Mutating a nanobody against a CsbD-like protein

The starting design is a 122-residue nanobody that sits against the N-terminal helix and a nearby loop of a bacterial CsbD-like domain-containing protein. Every structure and outcome here comes from computation, not from measurement.

Target sequence: MNQHQWEGKWDQMKGQLRQTYGDLTDDELESAKGDREELVGRIKEKYGETKETINQKLDEIASKLN

Starting nanobody, numbered sequentially along the chain: EVQLVESGGGLVQPGGSLRLSCAASGFTLSTYNMAWYRQAPGKGRELVAGIDVFLIIFYADSVKGRFTISRDNAKNTLYLQMNSLRPEDTAVYYCAAFKRYAGSTDYVPDYWGQGTLVTVSS

In silico complex, binder last:
């Protein structure tokens, strides 16, 4: 039960990420589950943003979900 | 060598507080998804609180509002502040680390600490 509820927060995170980075596919997001370094790398590759900018946006999304 | 070492457990009266610590060595704690689990006598381990690499925080319904998970990256240490403790919180508390889950739905930790006993009794 508890792990399903924690897993559900990732679904919420994915929704927010798609709003910010619309070119990320569900497969790309799911493959980066639990792996911040992978997600940052995929965003940098597709959008060309700096790691600093990407990390700031990720932190803002997390604050909305907490 | 990766190690997770829990401390801060003990005997406390109902309504009391404890802060659990989990000192990590052999890896950088902020690069791992981290969680606290607990195991009461005769029961399985249950997830109590987690903080992932995206800083998303989870609490089990039974502890929400009473427990706070946090991390101190400079000290490479995970914490669980436990307030308003109840007899049903009595358990061995374990720190766990996940670099990545195997498959999309696995939450199997890569590393476990040895546990620290929390007893809440009059």
């Amino acid at each position: 039960m508890n792990q399903h509820q924690w897993e559900g927060k990732w679904d919420q995170m994915k929704g927010q990420l798609r709003q910010t980075y619309g070119d990320l596919t569900d497969d790309e997001l799911e493959s980066a589950k639990g792996d911040r370094e992978e997600l940052v790398g995929r965003i940098k590759e597709k959008y060309g943003e700096t790691k600093e900018t990407i990390n700031q946006k990720l932190d803002e999304i997390a604050s909305k979900l907490n | 060598e990766v190690q997770l070492v829990e401390s801060g457990g003990g005997l406390v009266q109902p309504g009391g507080s404890l802060r659990l610590s989990c000192a990590a060595s052999g890896f950088t704690l902020s690069t791992y998804n981290m969680a606290w689990y607990r195991q009461a006598p005769g029961k399985g381990r249950e997830l109590v609180a987690g903080i992932d690499v995206f800083l998303i925080i989870f609490y089990a319904d039974s502890v929400k509002g009473r427990f706070t998970i946090s991390r101190d990256n400079a000290k490479n240490t995970l914490y669980l502040q436990m307030n308003s403790l109840r007899p049903e919180d009595t358990a061995v508390y374990y720190c766990a680390a996940f670099k990545r889950y195997a498959g999309s739905t696995d939450y199997v930790p890569d590393y476990w600490g040895q546990g620290t006993l929390v007893t809440v009794s009059s």

CDR2 supplies much of the interface. Its Phe54 lies among target Trp10, Met13, Leu39 and Leu58, Val53 rests on the target's Gly34 to Arg36 stretch, and the backbones of Leu55 and Ile57 hydrogen-bond to target Asn66. Binder Ala35, Leu47, Phe58 and Tyr107 gather around target Trp6. Each variant is compared with its parent, the best design so far.

1. G50R sharply decreases predicted affinity. Gly50 in CDR2 just grazes target Trp6, and with arginine there the complex cannot be modelled reliably. A long, charged side chain probably has no room beside the tryptophan ring.

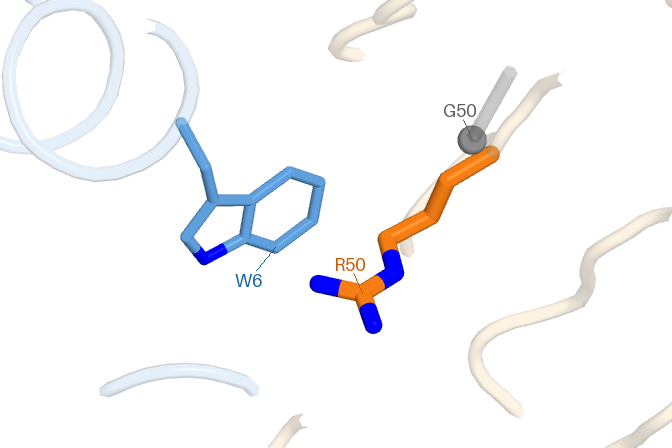
G50R beside target Trp6, with the old residue in gray, the new one in orange and the target in blue. Only one of the repeated predictions is pictured each time, with dashes for its possible hydrogen bonds; the text counts only contacts that most of the models share.

2. D52R+K99R brings a large decrease in predicted affinity. In the parent, binder Asp52 brushes target Trp6 and binder Lys99 brushes target Gly34. The variant has no dependable placement, so the contacts cannot say which arginine is responsible.

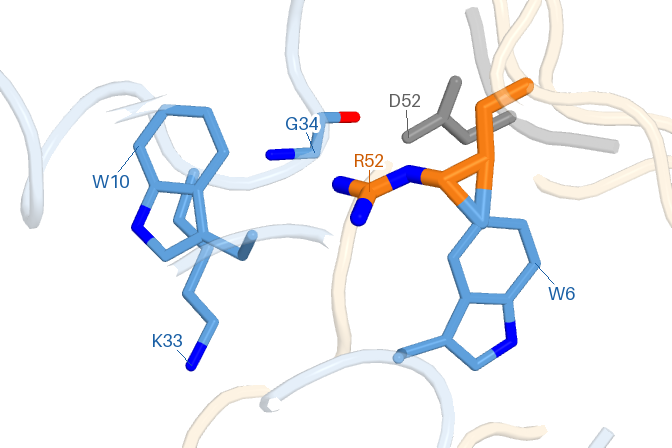
D52R with target Trp6, Trp10, Lys33 and Gly34.

3. With F54M, predicted affinity decreases. The parent's phenylalanine contacts target Trp10, Met13, Leu39 and Leu58, as well as Gly34 to Arg36, whereas the variant's binding mode is uncertain. Methionine is also hydrophobic, which suggests that this site prefers the broad, rigid shape of a ring.

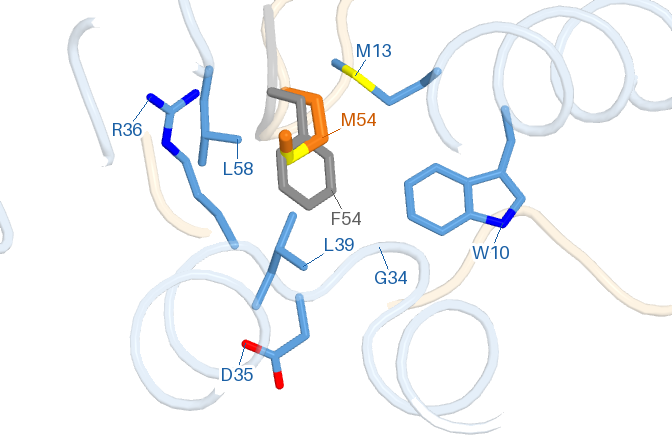
F54M among target Trp10, Met13, Arg36, Leu39 and Leu58.

4. D52I+Y107R decreases predicted affinity steeply, and no convincing complex emerges. Tyr107 in CDR3 had lain against target Gln3, Trp6 and Glu7, with hydrogen bonds to Gln3 and the Glu7 backbone, while binder Asp52 hardly reached Trp6. Losing the tyrosine seems the likelier cause, though the mutations are not separated.

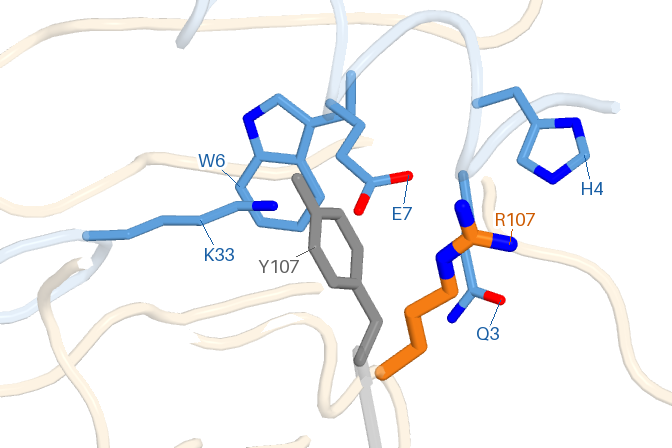
Y107R, laid onto the parent's pose, with target Gln3, Trp6 and Glu7.

5. L55G increases predicted affinity, and this variant becomes the parent. Binder position 55 hydrogen-bonds to target Asn66 through its backbone, which glycine does too. Elsewhere, binder Tyr107 loses its packing against target Glu7. The contacts do not explain the gain, but glycine may relieve crowding or let the CDR2 turn adopt an easier conformation.

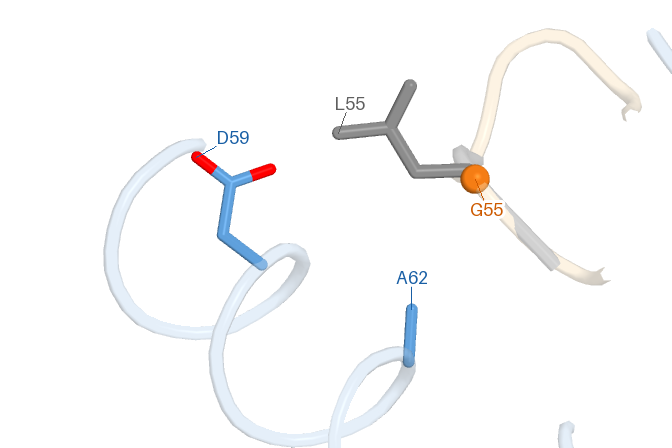
L55G near target Asp59 and Ala62.

6. For G55L+F58D, predicted affinity decreases. The restored leucine keeps the backbone bond to target Asn66. Binder Phe58 had covered target Asn2, Gln5 and Trp6, but aspartate retains only Trp6, and binder Leu47 trades target Asn2 for Met1. Undoing the glycine could account for the decrease alone, so the aspartate's share is unclear.

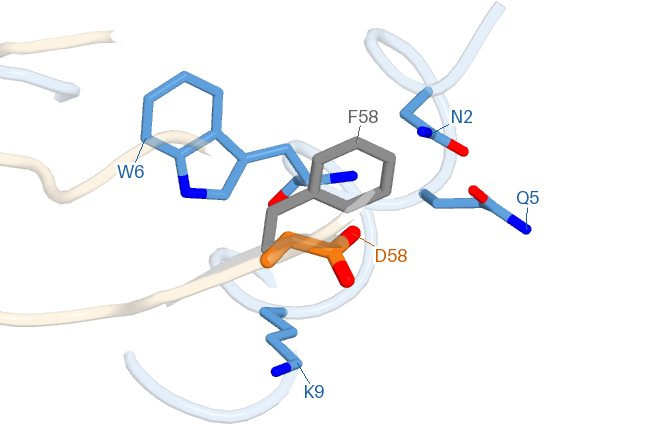
F58D with target Asn2, Gln5, Trp6 and Lys9.

7. V53I decreases predicted affinity. Isoleucine still lies along target Gly34, Asp35 and Arg36, but the backbone hydrogen bond to Arg36 disappears. So do the bonds from binder Asn33 to target Gly34 and from binder Leu47 to target Asn2. One extra carbon seems enough to disturb a close fit.

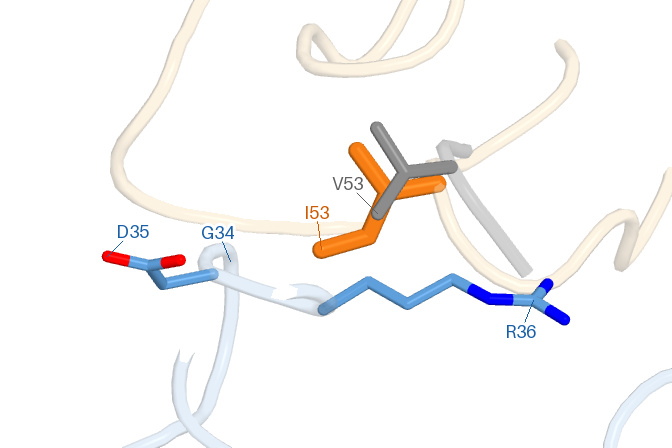
V53I beside target Gly34, Asp35 and Arg36.

8. F54S+R100Q produces a large decrease in predicted affinity, leaving the nanobody without a reliable position on the target. Binder Arg100 only skims target Gly34 in this parent, whereas Phe54 occupies the hydrophobic site around target Trp10 and Met13. Given the F54M result, the small, polar serine is the main suspect, although it is not tested alone.

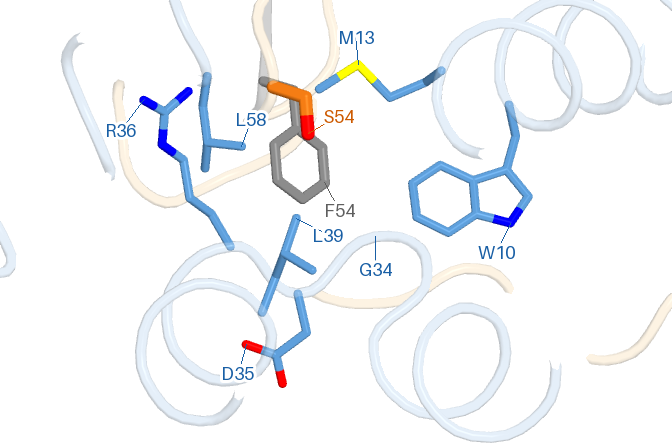
F54S among target Trp10, Met13, Arg36, Leu39 and Leu58.

9. With G55I, predicted affinity decreases. The backbone bond to target Asn66 survives, so the contacts offer no explanation. Glycine now outperforms both leucine and isoleucine here, consistent with a turn that favors flexibility or little bulk.

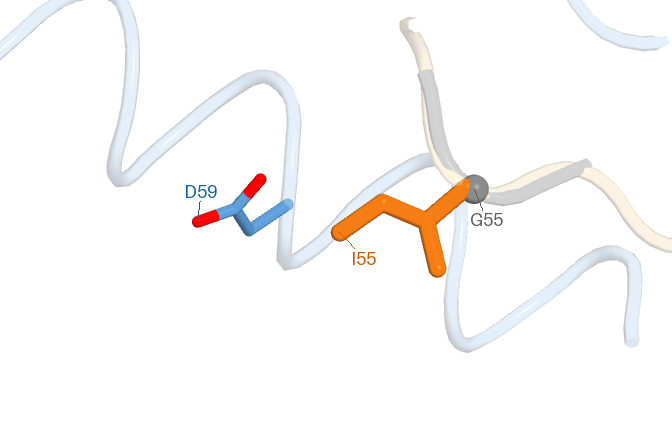
G55I near target Asp59.

10. R100N leaves predicted affinity about the same, and the parent stays. Arginine grazes target Gly34, and asparagine makes similarly faint contact with Lys33 to Asp35. Binder Tyr107 regains packing against target Glu7, while binder Phe54 loses target Gly34. This CDR3 position appears peripheral.

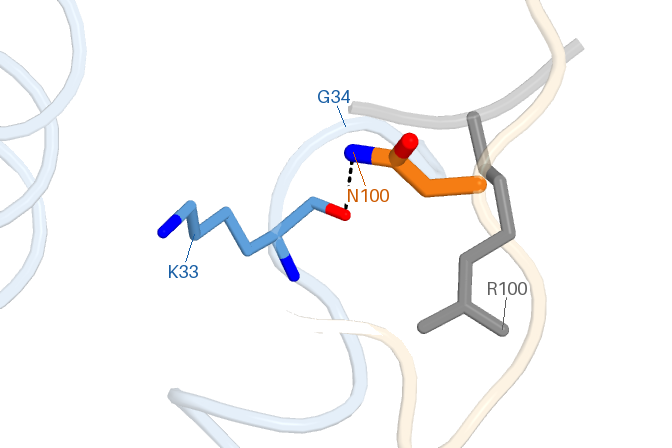
R100N with target Lys33 and Gly34.

11. F58V makes little difference to predicted affinity and is not kept. Valine holds target Gln5 and Trp6 and exchanges Asn2 for Lys9, while binder Asp52 settles against Trp6. A smaller nonpolar side chain apparently serves as well as the ring here.

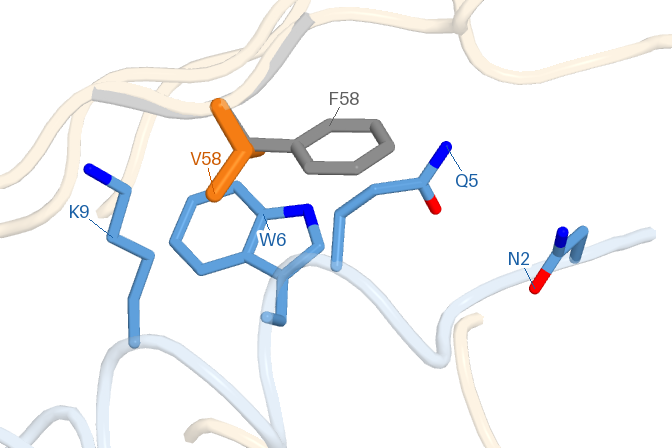
F58V beside target Asn2, Gln5, Trp6 and Lys9.

12. N33D+I56V increases predicted affinity, and both mutations join Gly55 in the new parent. Asn33 in CDR1 had hydrogen-bonded to the backbone of target Gly34, but aspartate makes no persistent contact. At binder position 56, valine keeps target Lys9 and swaps Met13 for Ala62 and Leu65 in the C-terminal helix. Binder Tyr107 picks up target Glu7, and binder Phe54 releases target Gly34. The new helix packing may help, as might a negative charge in the neighborhood of target Lys33, but neither mutation can be credited alone.

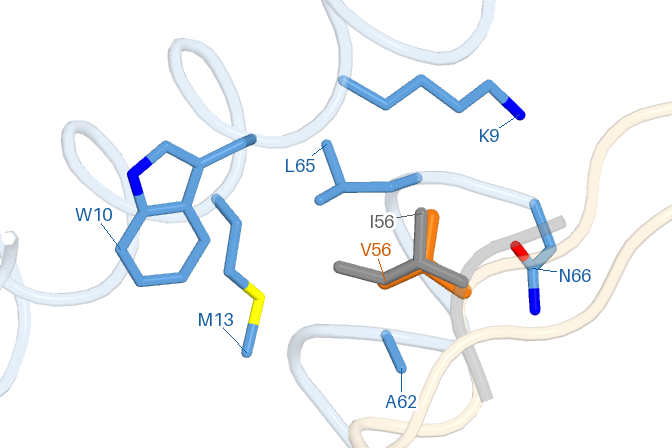
I56V with target Lys9, Met13, Ala62 and Leu65.

13. After F58L, predicted affinity is essentially unchanged, so the parent keeps phenylalanine. Like valine, leucine contacts target Gln5, Trp6 and Lys9 and gives up Asn2. The position seems to accept several hydrophobic shapes.

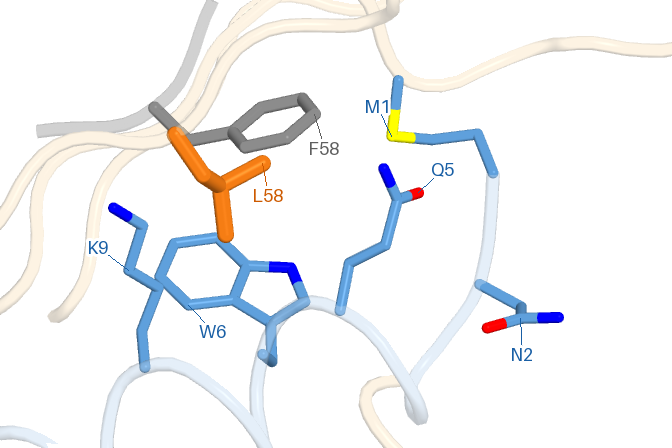
F58L alongside target Asn2, Gln5, Trp6 and Lys9.

14. D33L greatly decreases predicted affinity. Where aspartate had no lasting partner, leucine reaches target Trp6. However, binder Phe58 loses target Asn2, and binder Tyr107 loses both its backbone bond to target Gln3 and its packing against Glu7. The added hydrophobic contact may come at the cost of shifting the nanobody on the N-terminal helix.

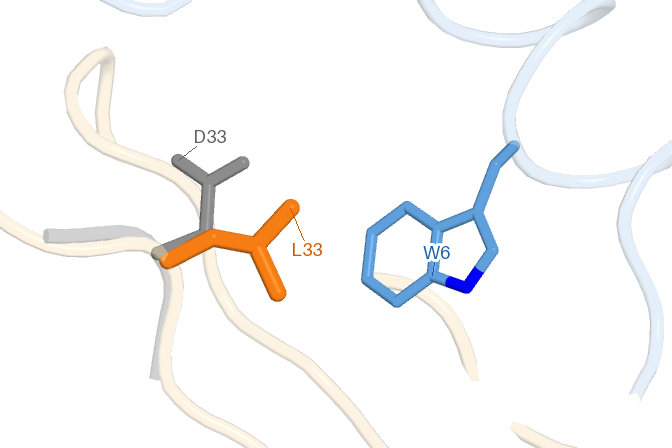
D33L beside target Trp6.

15. D52N+R100E holds predicted affinity roughly level and is not carried forward. Binder Asn52 rests more fully on target Trp6 than aspartate did, while Glu100 gives up arginine's faint contacts with target Lys33 and Gly34. The backbone bond from binder Ile57 to target Lys9 also goes. Unless the effects cancel, neither original charge seems essential.

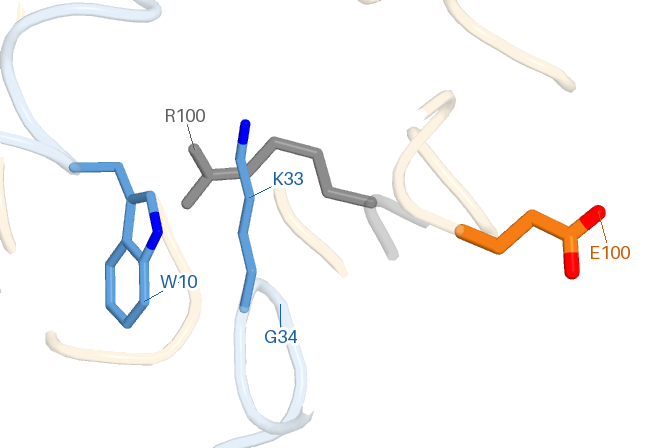
R100E with target Trp10, Lys33 and Gly34.

16. With V53Q, predicted affinity decreases sharply. Glutamine hydrogen-bonds to the backbone of target Gly34 and Arg36, but loses valine's packing against Asp35 and Arg36. Together with V53I, this suggests that a compact fit matters more here than added hydrogen bonds, which must repay the cost of stripping water from polar groups.

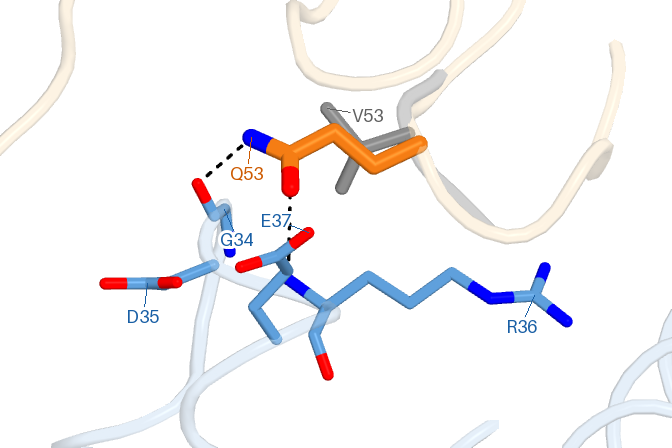
V53Q beside target Gly34, Asp35, Arg36 and Glu37.

17. Y101R has no appreciable effect on predicted affinity, and the parent stands. Either side chain only brushes target Lys33, as expected at the rim of an interface. Binder Tyr107 loses its backbone bond to target Gln3 at no evident cost.

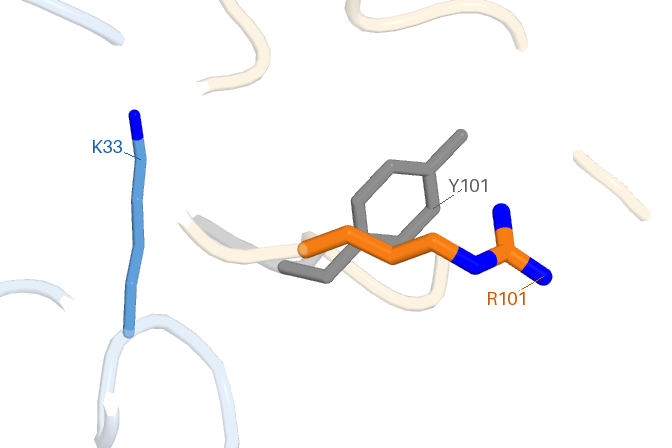
Y101R near target Lys33.

The best design overall is variant 12, which carries N33D+L55G+I56V. Its predicted affinity is far higher than that of the starting nanobody, although confidence in the modelled interface is only moderate.

Final nanobody: EVQLVESGGGLVQPGGSLRLSCAASGFTLSTYDMAWYRQAPGKGRELVAGIDVFGVIFYADSVKGRFTISRDNAKNTLYLQMNSLRPEDTAVYYCAAFKRYAGSTDYVPDYWGQGTLVTVSS

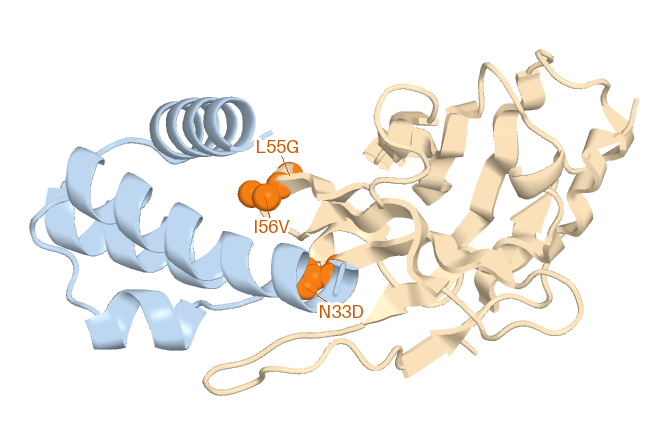
The final complex, with the target in pale blue, the binder in pale orange and the side chains that differ from the start as orange spheres.

Against this target, the predictions favor a binder anchored by CDR2. They favor phenylalanine at 54 against target Trp10, Met13, Arg36 and Leu39, a compact valine at 53 against target Gly34 to Arg36, and glycine at 55, with the backbone at 55 and 57 bonding to target Asn66. Valine at 56, reaching target Ala62 and Leu65, is favored as a pair with aspartate at 33. Around target Trp6, the model places binder Ala35, Leu47, Phe98 and Tyr107, along with a nonpolar residue at 58, where phenylalanine, valine and leucine do about equally well. Binder positions 100 and 101 tolerate some change but show no gain.

On the binder, the predictions argue against replacing the ring at 54, enlarging 53 or 55, and putting arginine at 50 or leucine at 33. Arginine or isoleucine at 52, aspartate at 58 and arginine at 99 or 107 also deserve caution, though each appears only alongside another mutation.